Design review of a minibinder against a Leuconostoc phage tail protein

The target is a phage tail protein from Leuconostoc, and the sequence used here may be a single domain of it. The binding site spans its N-terminal helix, a nearby strand, and the loop and helix that follow that strand.

Target sequence: MNYLVEIKTSLDNDKTLSQWEKMTFVGRIPQKYIDKTDMTTILITGLSNGFTGFGGNHSRAREQEIELKIWYKPNTSFEDFEWALNEAMESIGFYGFSYDGPEVDEETTQNKSVLQYRRTKFKGE

Starting binder, 84 residues: SNIMALKALTKQDRSELVASAMQFLYEYKMTVKDAAMVLKSAEPDVSLEGVREVLRQFVKFARDSGSTDPDDAIRYVNSLTGDN

In silico complex, binder last:
Amino acid sequence: MNYLVEIKTSLDNDKTLSQWEKMTFVGRIPQKYIDKTDMTTILITGLSNGFTGFGGNHSRAREQEIELKIWYKPNTSFEDFEWALNEAMESIGFYGFSYDGPEVDEETTQNKSVLQYRRTKFKGE
Amino acid sequence: SNIMALKALTKQDRSELVASAMQFLYEYKMTVKDAAMVLKSAEPDVSLEGVREVLRQFVKFARDSGSTDPDDAIRYVNSLTGDN
């Protein structure tokens, strides 16, 4: 299973995150959903998936970096949502290394956060 | 090929699916199976047959032309349906 598909599946099936009305997309948001401010929207994008973990001049792992962009439904507790999201991401081995937000997005008037996560995926795992 | 499944898609849906096909198959290196699963889950009103046919035609276009440019692929797919 592709690592971005794994993330989407994990977020869609997470029981704690099911408390919020949300949509999760990979790569791009379909046009019909761009203007929907009555749902929290998560966009998953891939930043890198490079070989790493060198031993004996051979790579043994991939370093996978991804970005989550979140446009919040009005009246969302950002702290509660982001803690639940972080636990869901950590449950599949992704750990946060960058965070911007929440700030009002001028295009949508929604609050928006941008988070970046990293995982080392060893060969055969 | 299933041209009827392509014709059943709106022009907008075809264009968006082609853009995603380039991104998923060639940028993110998804299998066709994984790409179809994600695309169907994101657009439940779009038929799975339509999704599969866009992916198949993209792969055919890329193989035959040597290009993964989504603008060229969109033109190709639209030429199959008569929506130039």

The starting binder engages the site mainly through helices 2 and 3. At one end, binder Y28, M30 and D34 gather around target N2, L4 and V5. In the middle, binder F24, V38 and A42 cover target F25 and V26. At the other end, binder E16 meets target R28, P30 and Q31, and binder E43 also touches P30.

All structures and binding effects described here come from computation, not from measurement. Each trial edits the best binder so far, called the incumbent, and is compared with it.

Trial 1, D34E in helix 3, is predicted to strengthen binding. Both acids hydrogen-bond to the backbone of target N2 and rest against target V5, but glutamate also packs against N2. Its extra methylene probably supplies the reach for a closer fit. The edit is carried forward.

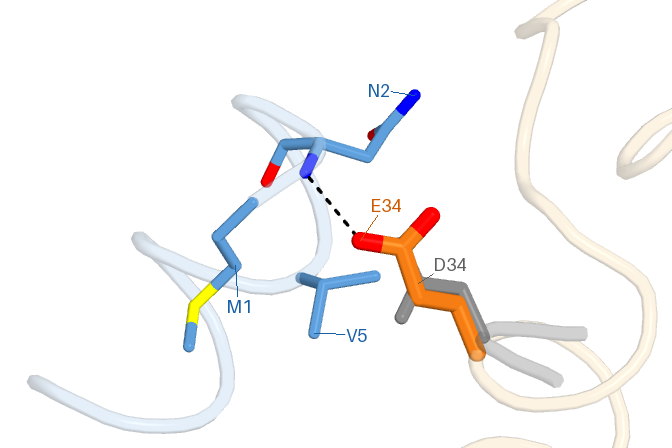
D34E beside target M1, N2 and V5, with the old side chain in gray, the new one in orange and target residues in blue. Throughout, dashed lines are the polar contacts of just the one model drawn; the discussion ignores those that don't recur across predictions.

Trial 2, E16V in helix 2, gives a poorer predicted binder. Glutamate lies along target R28, P30 and Q31 and hydrogen-bonds to the Q31 backbone. The short, nonpolar valine cannot form that bond and finds no lasting contact of its own. Binder V38 also loses touch with target V5 and K8. The incumbent stands.

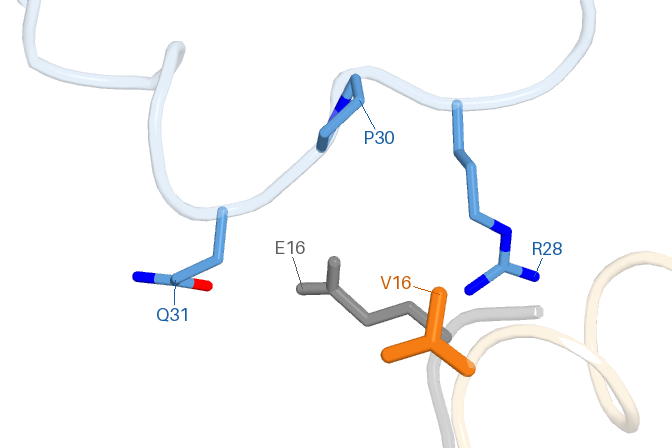
E16V with target R28, P30 and Q31.

Trial 3 makes M30L, in the loop between helices 2 and 3, and is predicted to weaken binding. Leucine sits against target N2 and V5 just as methionine does, so the contacts do not explain the difference. The flexible, unbranched methionine may simply fit better, and it stays.

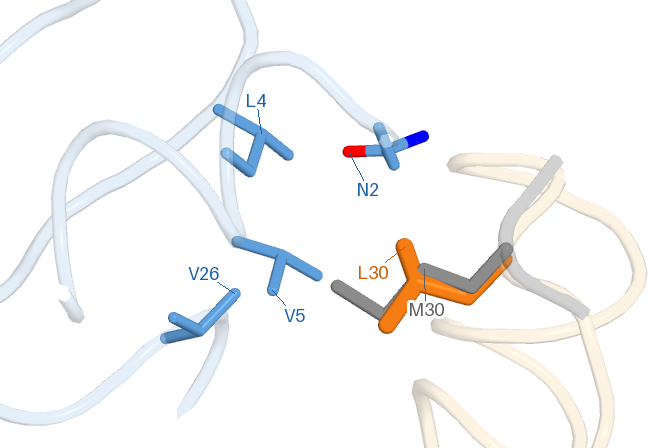
M30L with target N2, L4, V5 and V26.

With E16D, trial 4 is predicted to bind more tightly. Aspartate keeps the contact with target P30 and the hydrogen bond to the Q31 backbone. Relative to the incumbent, it adds a salt bridge to target R28 and a hydrogen bond to that residue from its own backbone. Nearby, binder Q12 reaches target Q31, binder D13 pairs with target K32, and binder A19 meets R28. This stretch of helix 2 appears to settle more closely against the target. The incumbent now carries E16D+D34E.

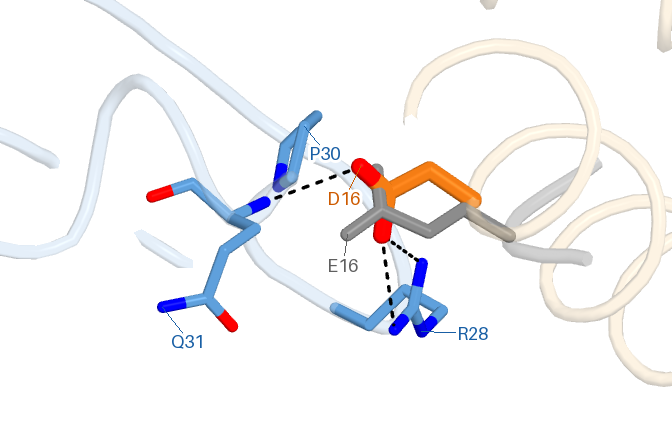
E16D with target R28, P30 and Q31.

Trial 5, E34V, is predicted to impair binding severely. Glutamate bonds to the backbone of target N2 and lies against N2 and V5, whereas the valine variant cannot be placed on the target with confidence. Loss of the hydrogen-bond acceptor is a plausible cause, though there are no reliable new contacts to examine. E34 is retained.

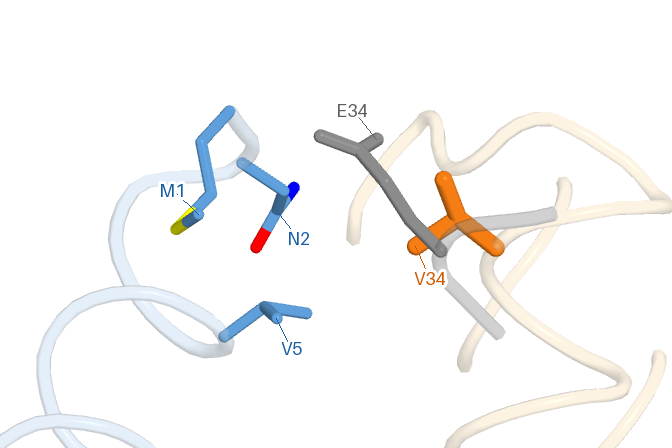
E34V with target M1, N2 and V5.

Trial 6, A42G+E43D, leaves predicted binding about the same. At binder position 42, glycine lacks the methyl group that rested on target F25 and only grazes the surface. In the adjoining loop, aspartate keeps the salt bridge to target K32 and the contact with Y33, giving up P30 and gaining a hydrogen bond to Y33. Binder Q23 loses its bond to the target G27 backbone. Gains and losses may cancel, and neither edit is kept.

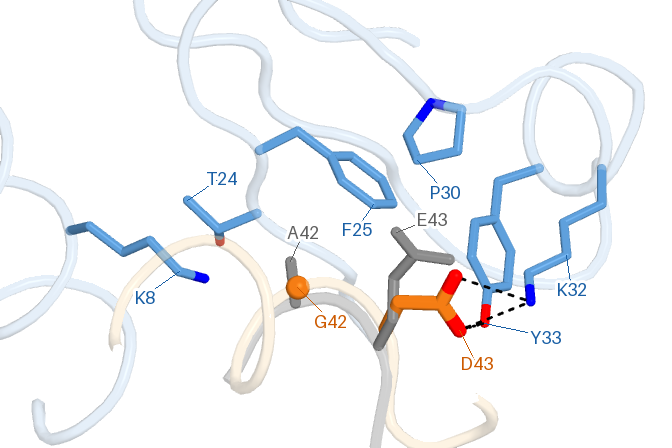
A42G+E43D with target K8, T24, F25, P30, K32 and Y33.

Trial 7, D16F+E34N, yields a much poorer predicted binder. Phenylalanine lies against target R28 and P30 but makes none of aspartate's polar bonds, while asparagine only brushes target M1, N2 and V5. Binder D13 loses its salt bridge to target K32, and binder E43 its contact with target Y33. Both ends of the interface change at once, so the loss cannot be assigned to either edit. Both are dropped.

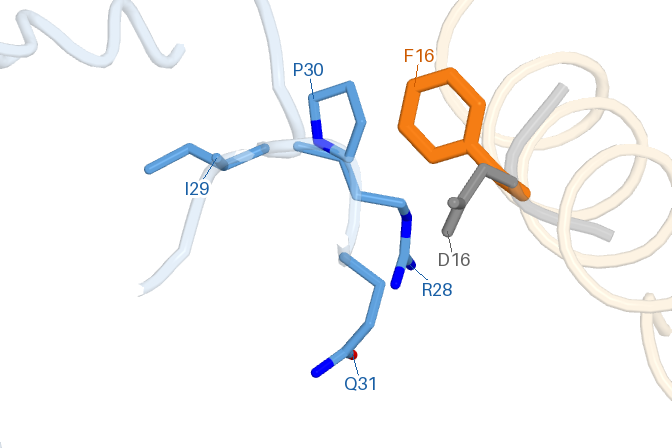
D16F with target R28, I29, P30 and Q31.

In trial 8, F24L in helix 2 makes no appreciable difference to predicted binding. Leucine covers target V26 as phenylalanine does, which suggests that this hydrophobic contact needs no aromatic ring. Binder D16 and S20 gain packing against target Q31 and R28 respectively, while binder V38 parts from target V5. The incumbent keeps F24.

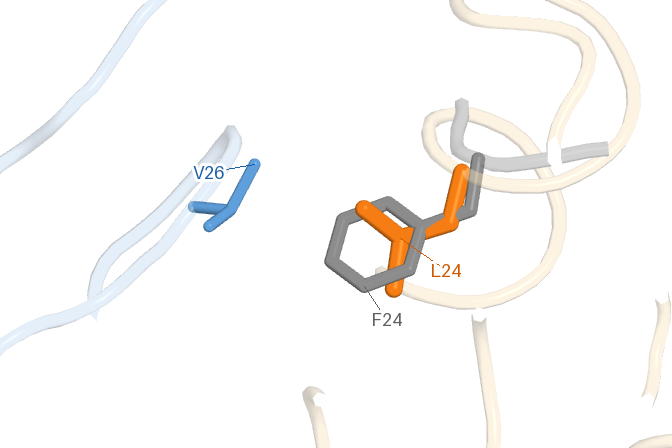
F24L with target V26.

Trial 9, V38G in helix 3, is predicted to bind far more weakly. Valine fills the space among target V5, K8 and V26, whereas glycine scarcely reaches V5. Binder Y28 loses its backbone hydrogen bond to target N2 and its contact with V26, and binder E34 comes away from V5. New packing by binder D16 and Q23 does not compensate. Valine probably seats its neighbours as well as burying nonpolar surface, and glycine may also loosen the helix. V38 stays.

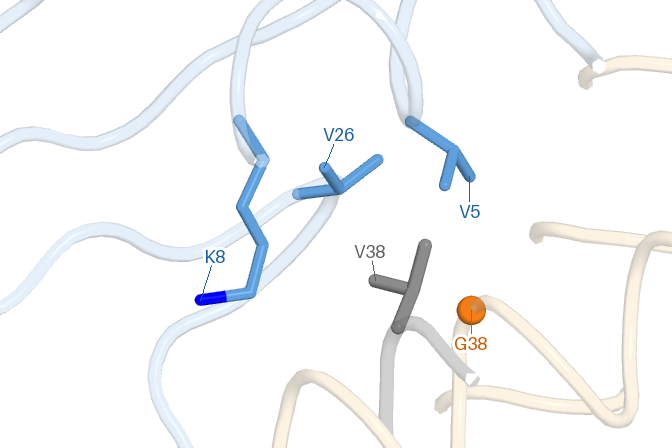
V38G with target V5, K8 and V26.

Predicted binding is essentially unchanged by M37F in trial 10. This helix 3 methionine only skims target V5 and T9, and phenylalanine makes fuller contact with V5. The added contact brings no evident benefit, and the edit is not adopted.

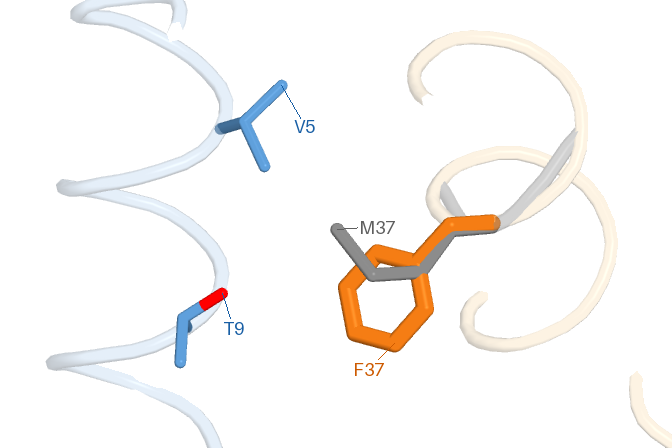
M37F with target V5 and T9.

Trial 11, K29Q, is predicted to bind about as well as the incumbent. Both side chains at this loop position make only glancing contact with target N2, so the positive charge seems to matter little. The incumbent is unchanged.

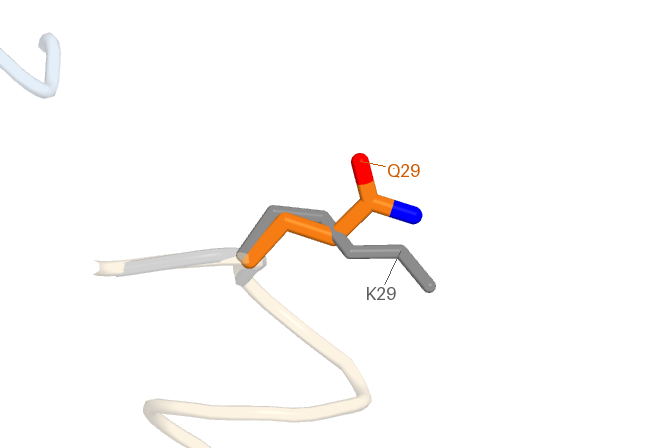
K29Q, with no target residue near enough to be drawn.

Trial 12, D16Y, leaves predicted binding roughly level. Tyrosine gives up aspartate's salt bridge and hydrogen bonds and lies across target R28, I29 and P30. Binder Q23 loses its hydrogen bond to target G27, and binder Y28 and E43 lose their packing against target G27 and Y33 respectively. The broad ring may make up for these losses, so a negative charge is apparently not the only option here. D16 remains.

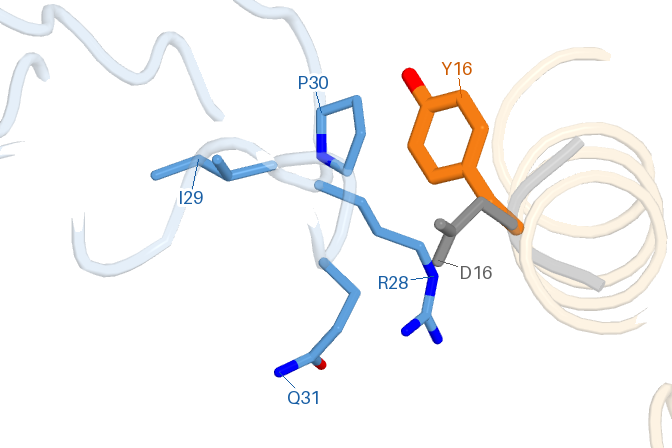
D16Y with target R28, I29, P30 and Q31.

Trial 13, F24E+Y28V, is predicted to weaken binding greatly. In the incumbent, F24 covers target V26, while Y28 lies against target L4, V26, G27 and G46 and hydrogen-bonds to the G46 backbone. The variant has no dependable modelled placement. A charge against a hydrophobic residue and the removal of tyrosine's ring and hydroxyl could each be costly, but this trial cannot separate them. Neither edit is kept.

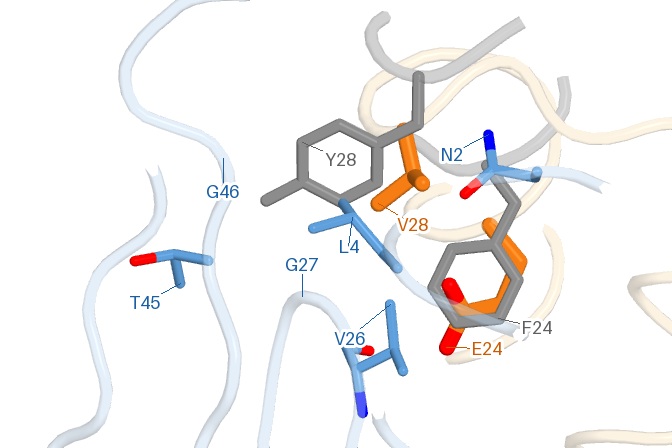
F24E+Y28V with target N2, L4, V26, G27, T45 and G46.

D16Q, in trial 14, makes a far poorer predicted binder. Glutamine touches target Q31 but lacks aspartate's hydrogen bond there and its hold on R28 and P30. Also lost are the salt bridge from binder D13 to target K32, the bond from binder Q23 to target G27, and the contact of binder E34 with target V5. Taken with the valine and tyrosine results, this suggests that position 16 needs to engage R28 and P30. The incumbent holds.

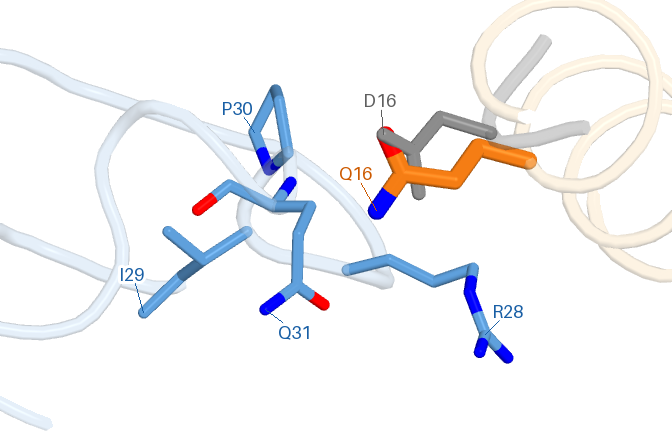
D16Q with target R28, I29, P30 and Q31.

Trial 15, A42Q+F58V, is predicted to improve binding. Glutamine keeps alanine's contact with target F25, extends to target K8 and hydrogen-bonds to the V26 backbone, a natural partner for a side-chain amide. Binder S20 gains contact with target R28, while binder Q23 loses its bond to target G27. Position 58, in binder helix 4, has no persistent target contact before or after. The contacts make A42Q the likelier contributor, but neither edit is tested alone and F58V could act through the fold. Both enter the incumbent.

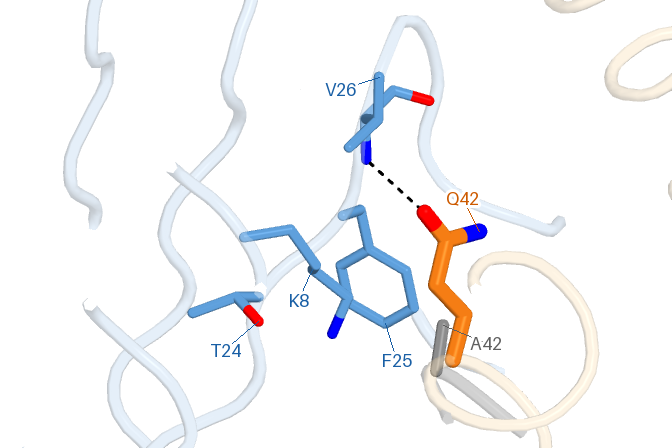
A42Q with target K8, T24, F25 and V26.

Trial 16, M30N, is predicted to bind much more weakly. Asparagine stays against target N2 and even hydrogen-bonds to it, but no longer reaches V5. Binder Y28, E34 and E43 lose packing against target G46, V5 and Y33 respectively, although binder S20 gains a hydrogen bond to target R28. The new polar bonds seem a poor substitute for methionine's long nonpolar chain, and M30 is retained.

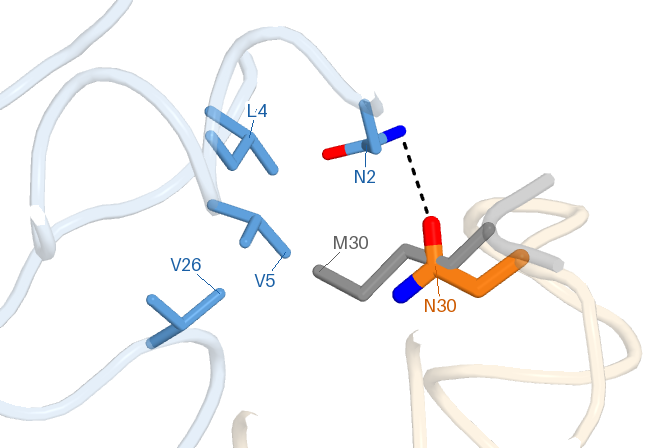
M30N with target N2, L4, V5 and V26.

Trial 17 makes E43D alone, with little effect on predicted binding. As in trial 6, aspartate keeps the salt bridge to target K32 and the contact with Y33, and exchanges the P30 contact for a hydrogen bond to Y33. Binder Q42 loses touch with target K8. Either acid seems to serve, and E43 stays.

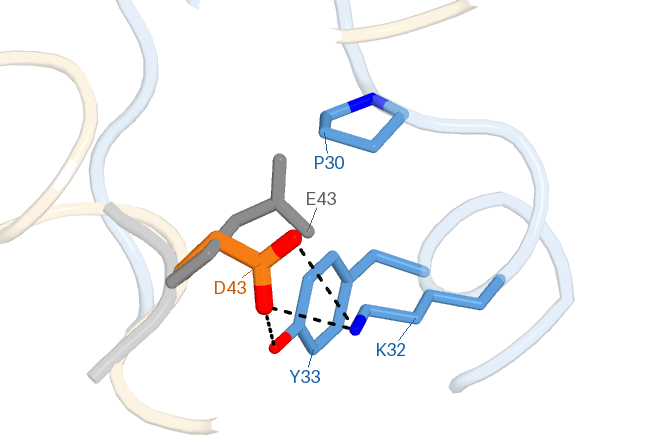
E43D with target P30, K32 and Y33.

The best design overall is the incumbent from trial 15, carrying E16D+D34E+A42Q+F58V. It is a far better predicted binder than the start, and its interface is modelled with confidence.

Final binder: SNIMALKALTKQDRSDLVASAMQFLYEYKMTVKEAAMVLKSQEPDVSLEGVREVLRQVVKFARDSGSTDPDDAIRYVNSLTGDN

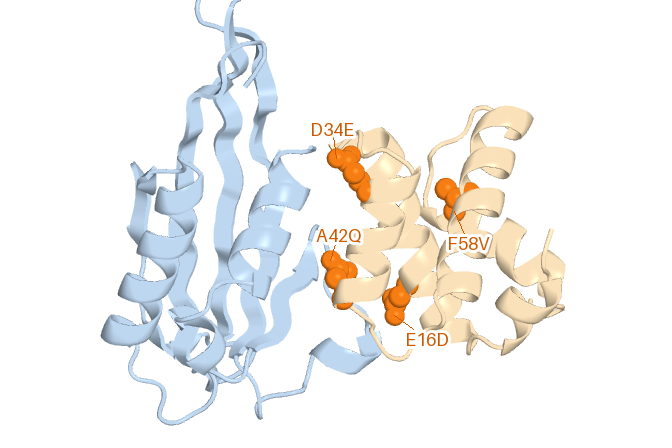
The whole final complex, with the target in pale blue, the binder in pale orange and the side chains that differ from the start as orange spheres.

The predictions favor a binder that covers the nonpolar patch around target V5 and V26 and hydrogen-bonds to the backbone beside it. On the binder, that means valine rather than glycine at 38, methionine rather than leucine or asparagine at 30, and glutamate at 34, where aspartate is poorer and valine much poorer. Phenylalanine or leucine suits 24, alongside tyrosine at 28, though the case for that tyrosine rests on its contacts and a paired edit. Glutamine at 42, reaching the target V26 backbone, is favored in combination with F58V.

Toward target R28 and K32, the predictions favor aspartate at binder position 16, with tyrosine about equal, and accept either acid at 43. Binder positions 29 and 37 appear indifferent to the edits tried. The changes to avoid are valine or glutamine at 16, the pairs D16F+E34N and F24E+Y28V, and smaller side chains at 30, 34 and 38 that give up their hold around target V5.